User: What is the starting design, and how does it sit on its target?

Advisor: It is a nanobody, numbered sequentially along its chain, and the target is the tail terminator from Paraburkholderia.

Target: MTTPFDDVLDAFEQAARSVPGFNGHAWVEREEKIDREEMPAALILPGEMVPVDLGGDTTAMNFIVKVLVFIGGERPSRRFYPLAADLHQELTWNVALQRLLAELPAPAMGEAEYDNHDGFTGIFQIRYALRLPVERSNISQPA

Starting design: DVQLVESGGGLVQPGGSLRLSCAASESDFSSYSWAWYRQGPGEQRELVAVINSYGSTNYADSVKGRFTISRDNAKNMVYLLMSNLRPEDTAVYYCNRGPRGPWGQGTQVTVSS

In silico complex, binder last:
Amino acid sequence: MTTPFDDVLDAFEQAARSVPGFNGHAWVEREEKIDREEMPAALILPGEMVPVDLGGDTTAMNFIVKVLVFIGGERPSRRFYPLAADLHQELTWNVALQRLLAELPAPAMGEAEYDNHDGFTGIFQIRYALRLPVERSNISQPA
Amino acid sequence: DVQLVESGGGLVQPGGSLRLSCAASESDFSSYSWAWYRQGPGEQRELVAVINSYGSTNYADSVKGRFTISRDNAKNMVYLLMSNLRPEDTAVYYCNRGPRGPWGQGTQVTVSS
């Protein structure tokens, strides 16, 4: 059995791979450089984890998941927003996430970064602040 | 502790319309996404529509183009406008900010000729 955090990351990967615009180019913690031919692509990274108290028998974790969207070529910001909307729809209706999360996923957009060393690339960050209910005696399991 | 009161359900003919309301006793209402779920006879509760804190909406495929979710942050209210209702929309409708309770009593929608 994987940890609930691994299950969340896997669900993000599955949801991103279901977005047609990514054409299956989505990975958790991929180390290899993302090739131009693989763009648009999504890179899913774990972020901060902070315990919080929900009261009663349950403790929760605030878990940040970062999605980096790589878009090469012209007008990457214009092509980003439809991809982000499609991703959010896939995450919202993802069955595994519905079973894991205490609250519906809510995105916050980070600033875009642009790189022009190997052709023009936009890198867009989406931050998901998630709440996972876990038992106080076993942080590795969902409540 | 959130309390949820759903209302506005009823008996309606196919093709008809209803507007559901949800009053939420949540001090931080505006910061959450809110959703409508429904549970038909003998079925599991399913997500129908979502509205995030910025007002963006998402819908189940079965209701796209027929249902509209909205929110009023000043009144802590969530709404579901249902149009062109079908018999398969018959269910108890619930509002919530996530897939795990607590749940309100719900409001029954029955679509029957």

All structures and binding outcomes here are computed predictions, not measurements. The starting design has no reliable placement on the target, so none of its contacts can be trusted. It serves as the first parent sequence, meaning the best design so far, to which changes are made.

User: Is the effect of N52S, Y54G and P99R on affinity positive, negative or null?

Advisor: Negative, as predicted. Two CDR2 side chains shrink and a rigid CDR3 proline becomes a flexible, charged arginine. Neither this design nor its parent docks convincingly, so contacts cannot explain the loss.

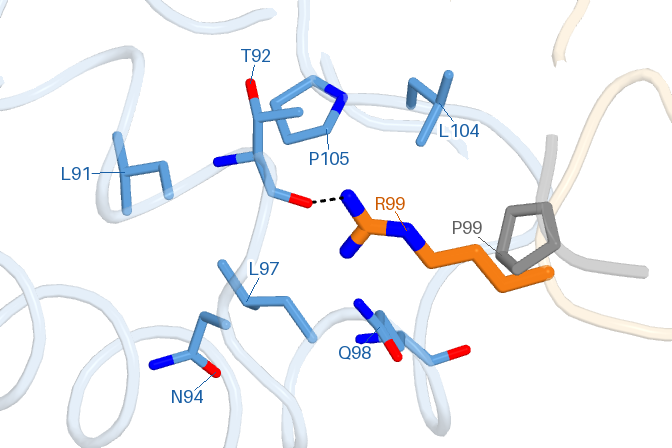
P99R near target Thr92, Gln98 and Leu104, with the old side chain gray, the new one orange and target residues blue. The close-ups each come from a single predicted structure, whose polar contacts are dashed; the discussion ignores those that don't recur across predictions.

User: Suppose I introduce N58L and P99R. What happens to binding?

Advisor: Predicted binding decreases. Leucine makes CDR2 position 58 hydrophobic while CDR3 gains a positive charge, but the nanobody finds no dependable position.

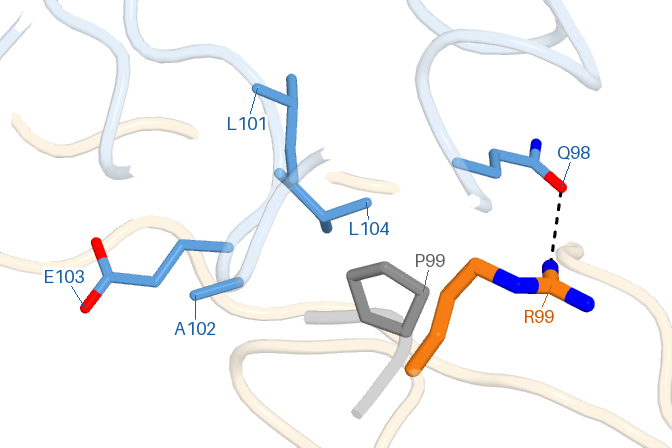
P99R with target Gln98 and Leu101 through Leu104.

User: Could Y32Q, W34D and R97K boost binding?

Advisor: No, they likely reduce it. CDR1 loses two aromatic rings, and CDR3 trades one basic residue for another. Position 34 usually faces a nanobody's core, where aspartate would be unwelcome, but the placement is too uncertain to establish a cause.

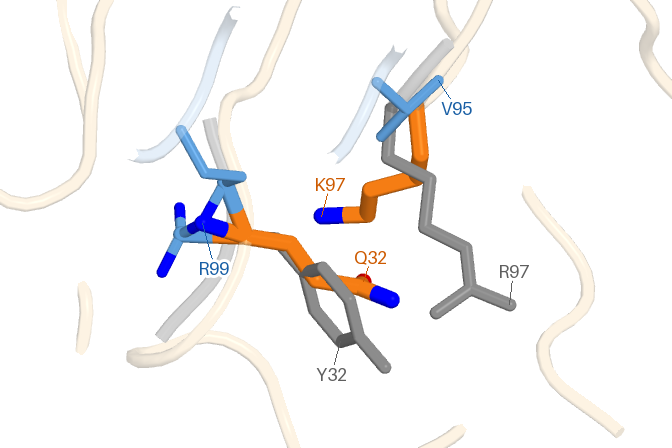
Y32Q and R97K near target Val95 and Arg99, with the old binder laid onto the new pose.

User: Would P99R with R100L be a step backward?

Advisor: Yes, modelled binding worsens. The pair effectively moves an arginine one place along CDR3, dropping the proline and adding a leucine. No trustworthy interface emerges.

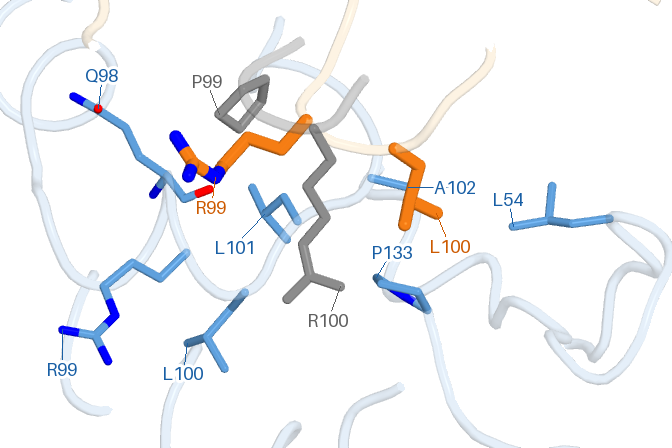
P99R and R100L with target Gln98 through Ala102 and Pro133.

User: Do S33M, V50R and Y54L have a positive, negative or null effect?

Advisor: Negative, in the prediction. CDR1 gains a methionine, while CDR2 takes a long, charged side chain in place of valine and loses a ring. The binding site stays unresolved.

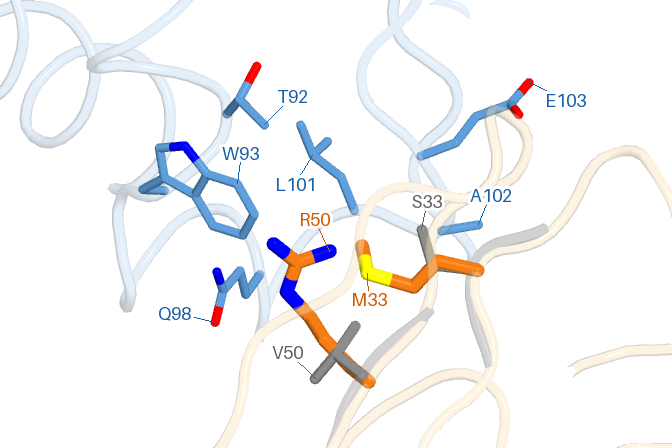
V50R and S33M near target Thr92, Trp93 and Gln98, with the old binder laid onto the new pose.

User: What happens with N58F, P99G and R100Y?

Advisor: Binding is expected to fall. CDR2 and CDR3 each gain an aromatic ring, and glycine should loosen the CDR3 backbone, but neither ring has an identifiable partner.

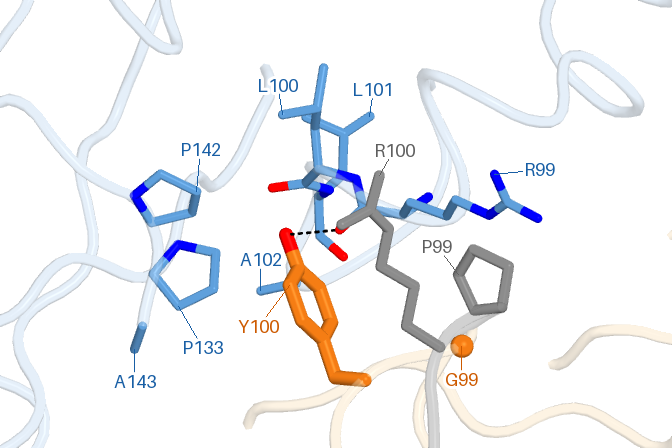
R100Y and P99G near target Arg99, Leu101 and Pro133, with the old binder laid onto the new pose.

User: Could S33Q, Y59W and G98F strengthen binding?

Advisor: No, they likely weaken it. Each adds bulk to a different CDR, and the docking remains too doubtful to show where that bulk goes.

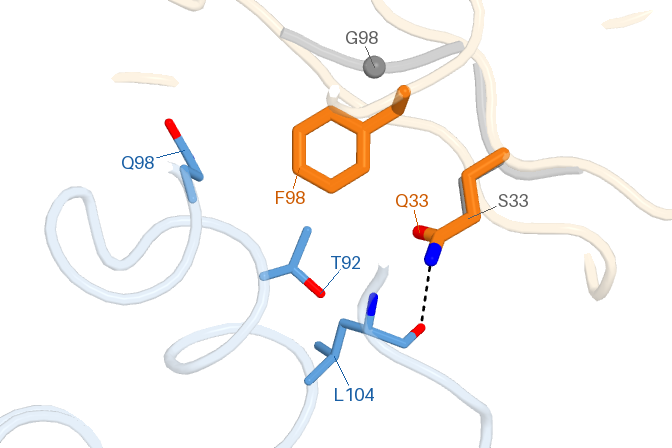
S33Q and G98F near target Thr92, Gln98 and Leu104, with the old binder laid onto the new pose.

User: Would N58T and G98L set the binder back?

Advisor: Yes, computed binding worsens. Threonine keeps CDR2 position 58 polar, while leucine removes a CDR3 glycine that may help the loop bend. There are no reliable contacts to compare.

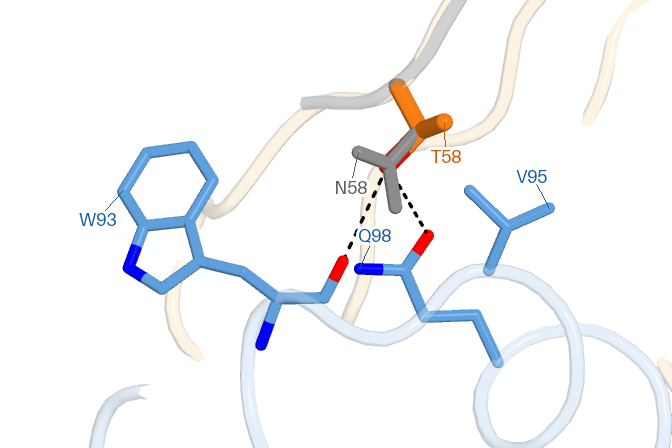
N58T near target Trp93, Val95 and Gln98, with the old binder laid onto the new pose.

User: Is Y59F with G98L positive, negative or null?

Advisor: Predicted negative. The CDR2 change removes only a hydroxyl, and the placement is still unsettled. Every design replacing binder Gly98 has lost ground, though always with other changes present.

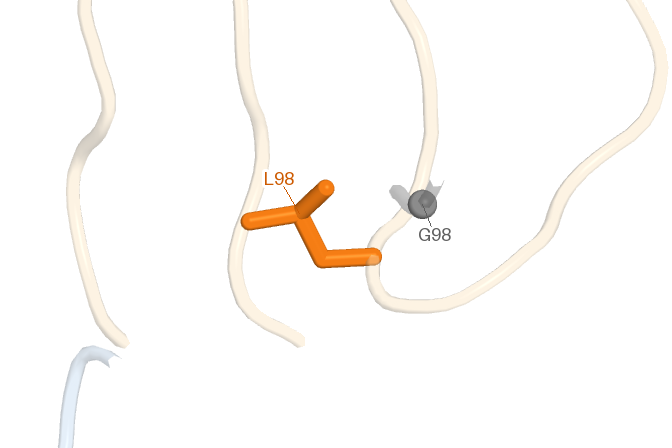
G98L, with the old binder laid onto the new pose and no target residue close enough to draw.

User: Say I introduce Y32I, Y59D and R97T. What does binding do?

Advisor: It decreases in the prediction. CDR1 and CDR2 each lose a tyrosine and the net charge becomes more negative, without a credible binding mode appearing.

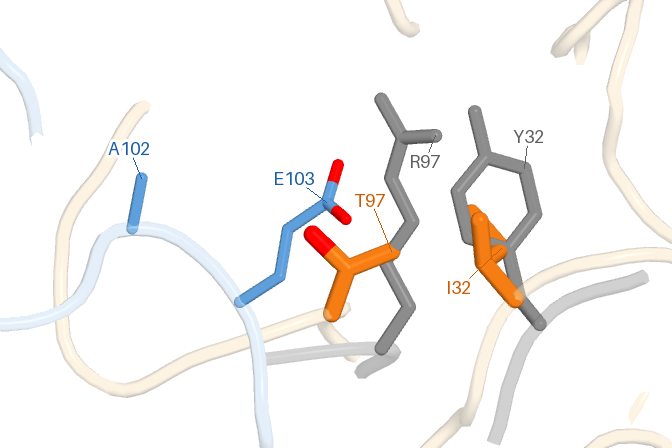
R97T and Y32I with target Ala102 and Glu103.

User: Could W34L, R97Y and P99A improve affinity?

Advisor: No, they likely lower it. CDR1's tryptophan shrinks, and CDR3 loses a charge and a backbone constraint. With no firm placement, the cause is unclear, and the starting design remains the parent sequence.

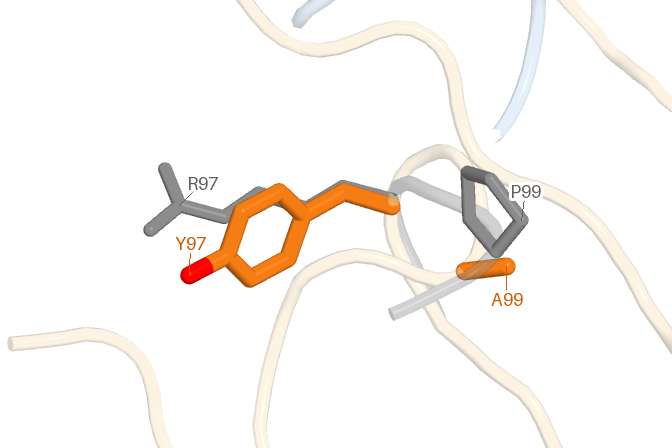
P99A and R97Y, with the old binder laid onto the new pose and no target residue close enough to draw.

User: Would N52S, N58L and P99R together be a step backward?

Advisor: No, a large predicted step forward, and all three carry into the new parent sequence. The nanobody now takes a defined position. In CDR2, Leu58 rests against a helical patch of target His88, Gln89, Thr92 and Trp93, whose rings and methyl group plausibly suit leucine better than polar asparagine. In CDR3, binder Arg99 lies against target Gln98 and hydrogen-bonds to it, although it also comes close to the like-charged target Arg99.

Binder Ser52 makes no lasting contact, yet N58L and P99R lost ground without it. N52S therefore matters in this combination, perhaps by shaping CDR2, though the contacts don't show how. It also appeared in a losing design with Y54G and P99R, so the gain seems to depend on the combination.

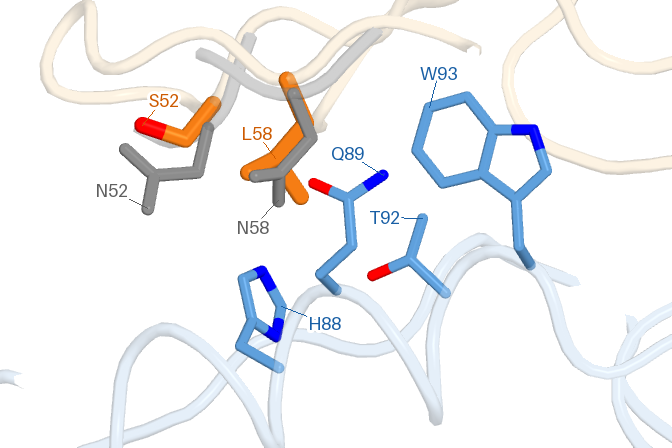
N58L and N52S with target His88, Gln89, Thr92 and Trp93.

User: Is the effect of Y54G and R100L positive, negative or null?

Advisor: Positive, by prediction, and both join the parent sequence. CDR2 position 54 has no consistent target contact as either tyrosine or glycine. In CDR3, Arg100 hydrogen-bonded to the backbone of target Arg99 and Ala143 and touched Pro133. Leu100 gives up those bonds and nestles against target Arg99, Leu101 and Pro133.

A hydrophobic side chain may suit this spot, and it removes a positive charge beside a target arginine, but Y54G could share the credit. Each change appeared earlier in a losing design, so context seems to matter.

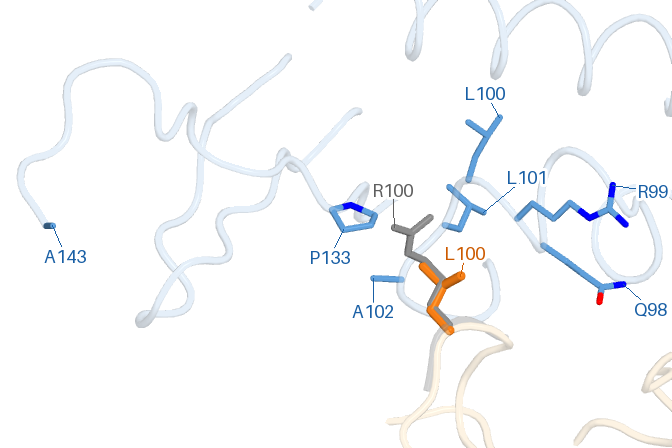
R100L with target Arg99, Leu101, Pro133 and Ala143.

User: What happens to binding if I introduce S33D and R99Y?

Advisor: Predicted binding drops sharply, and the defined placement is lost, so the parent sequence stays. Ser33 in CDR1 sat against target Leu104, and aspartate would put a charge by that hydrophobic side chain, near the acidic Glu103. Tyrosine also replaces the flexible binder Arg99, which hydrogen-bonded to target Gln98, with a bulky ring. Either change, or both, could be responsible.

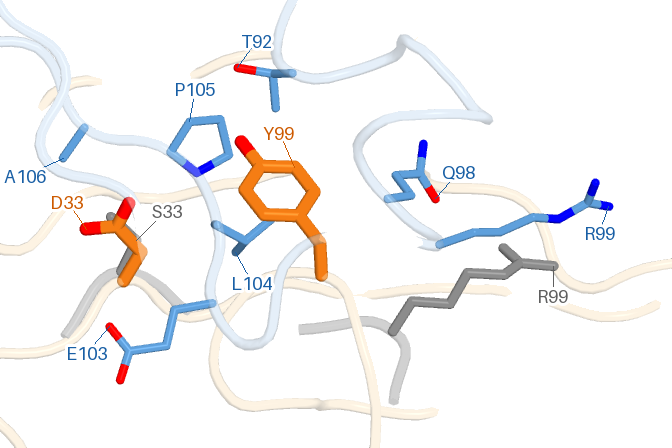
R99Y and S33D near target Gln98, Glu103 and Leu104, with the variant laid onto the earlier design's pose.

User: Could R97K and R99N boost binding?

Advisor: No, binding likely stays about level, and neither CDR3 change is kept. Lys97 preserves Arg97's hydrogen bond with target Leu104, which runs backbone to backbone and needs no particular side chain. Asn99 still touches target Gln98, losing the hydrogen bond but also the nearby like charge, and binder Leu100 gains contact with target Ala102. These effects may cancel, suggesting that arginine is not essential at binder position 99.

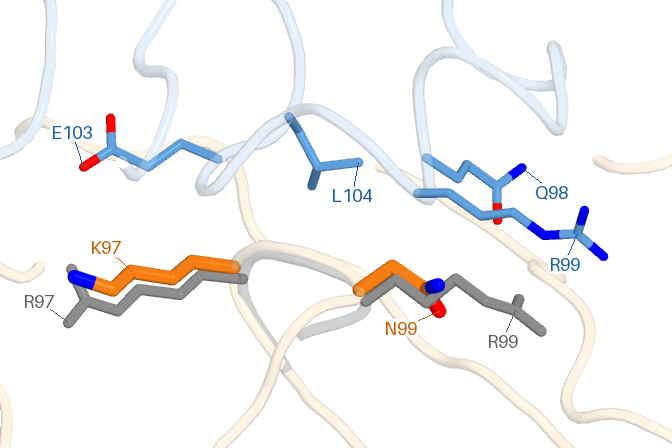
R97K and R99N with target Gln98, Arg99, Glu103 and Leu104.

User: Would Y32I and L100H be a step backward?

Advisor: Yes, predicted binding worsens, and both are dropped. In CDR1, Tyr32 lay against target Glu103, whereas the shorter Ile32 holds no regular contact. His100 hydrogen-bonds to the backbone of target Arg99 and Leu101, but loses leucine's packing against those residues and Pro133. As with Arg100, backbone hydrogen bonds here accompany the weaker design, hinting that nonpolar packing is worth more, although neither comparison isolates position 100.

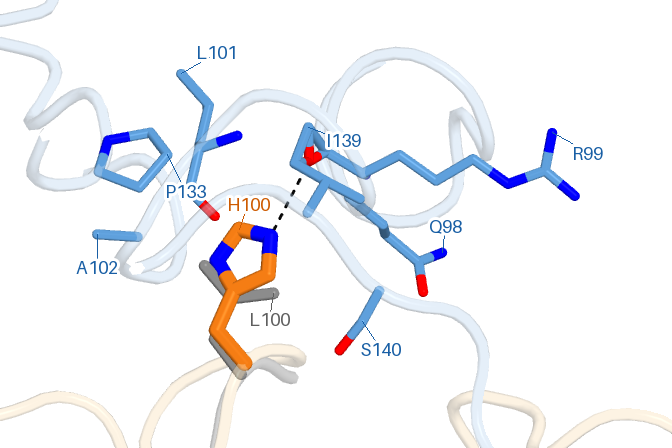
L100H with target Arg99, Leu101 and Pro133.

User: Which design is best overall?

Advisor: The one carrying N52S, Y54G, N58L, P99R and R100L. It is predicted to bind far better than the start, with a moderately confident interface.

Final design: DVQLVESGGGLVQPGGSLRLSCAASESDFSSYSWAWYRQGPGEQRELVAVISSGGSTLYADSVKGRFTISRDNAKNMVYLLMSNLRPEDTAVYYCNRGRLGPWGQGTQVTVSS

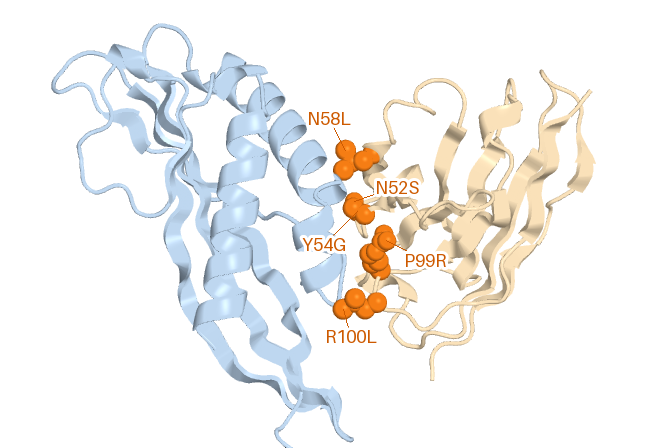
The whole final complex, with the target pale blue, the binder pale orange and side chains that differ from the start as orange spheres.

User: What does this target want from a binder?

Advisor: The predictions favor nonpolar cover for the target's helical patch around Trp93. Binder Leu58 and Val50 provide it along with framework Leu47 and Ala60, while the backbones of Leu47 and Tyr59 hydrogen-bond to target Trp93 and Gln89, respectively. They also favor serine at binder position 52 alongside Leu58 and Arg99, though it holds no contact itself.

Along the target's loop, they favor the binder's aromatic Tyr32 against Glu103, its small, neutral Ser33 against Leu104, and a backbone hydrogen bond to Leu104 from position 97, where arginine or lysine serves. Binder position 99 appears to accept polar arginine or asparagine against target Gln98, and position 100 does best with leucine against target Arg99, Leu101 and Pro133.

The changes to avoid are aspartate at binder position 33 with tyrosine at 99, and losing the ring at 32 while making 100 polar. These were tested as pairs, so the predictions weigh against the combinations more firmly than against any single change.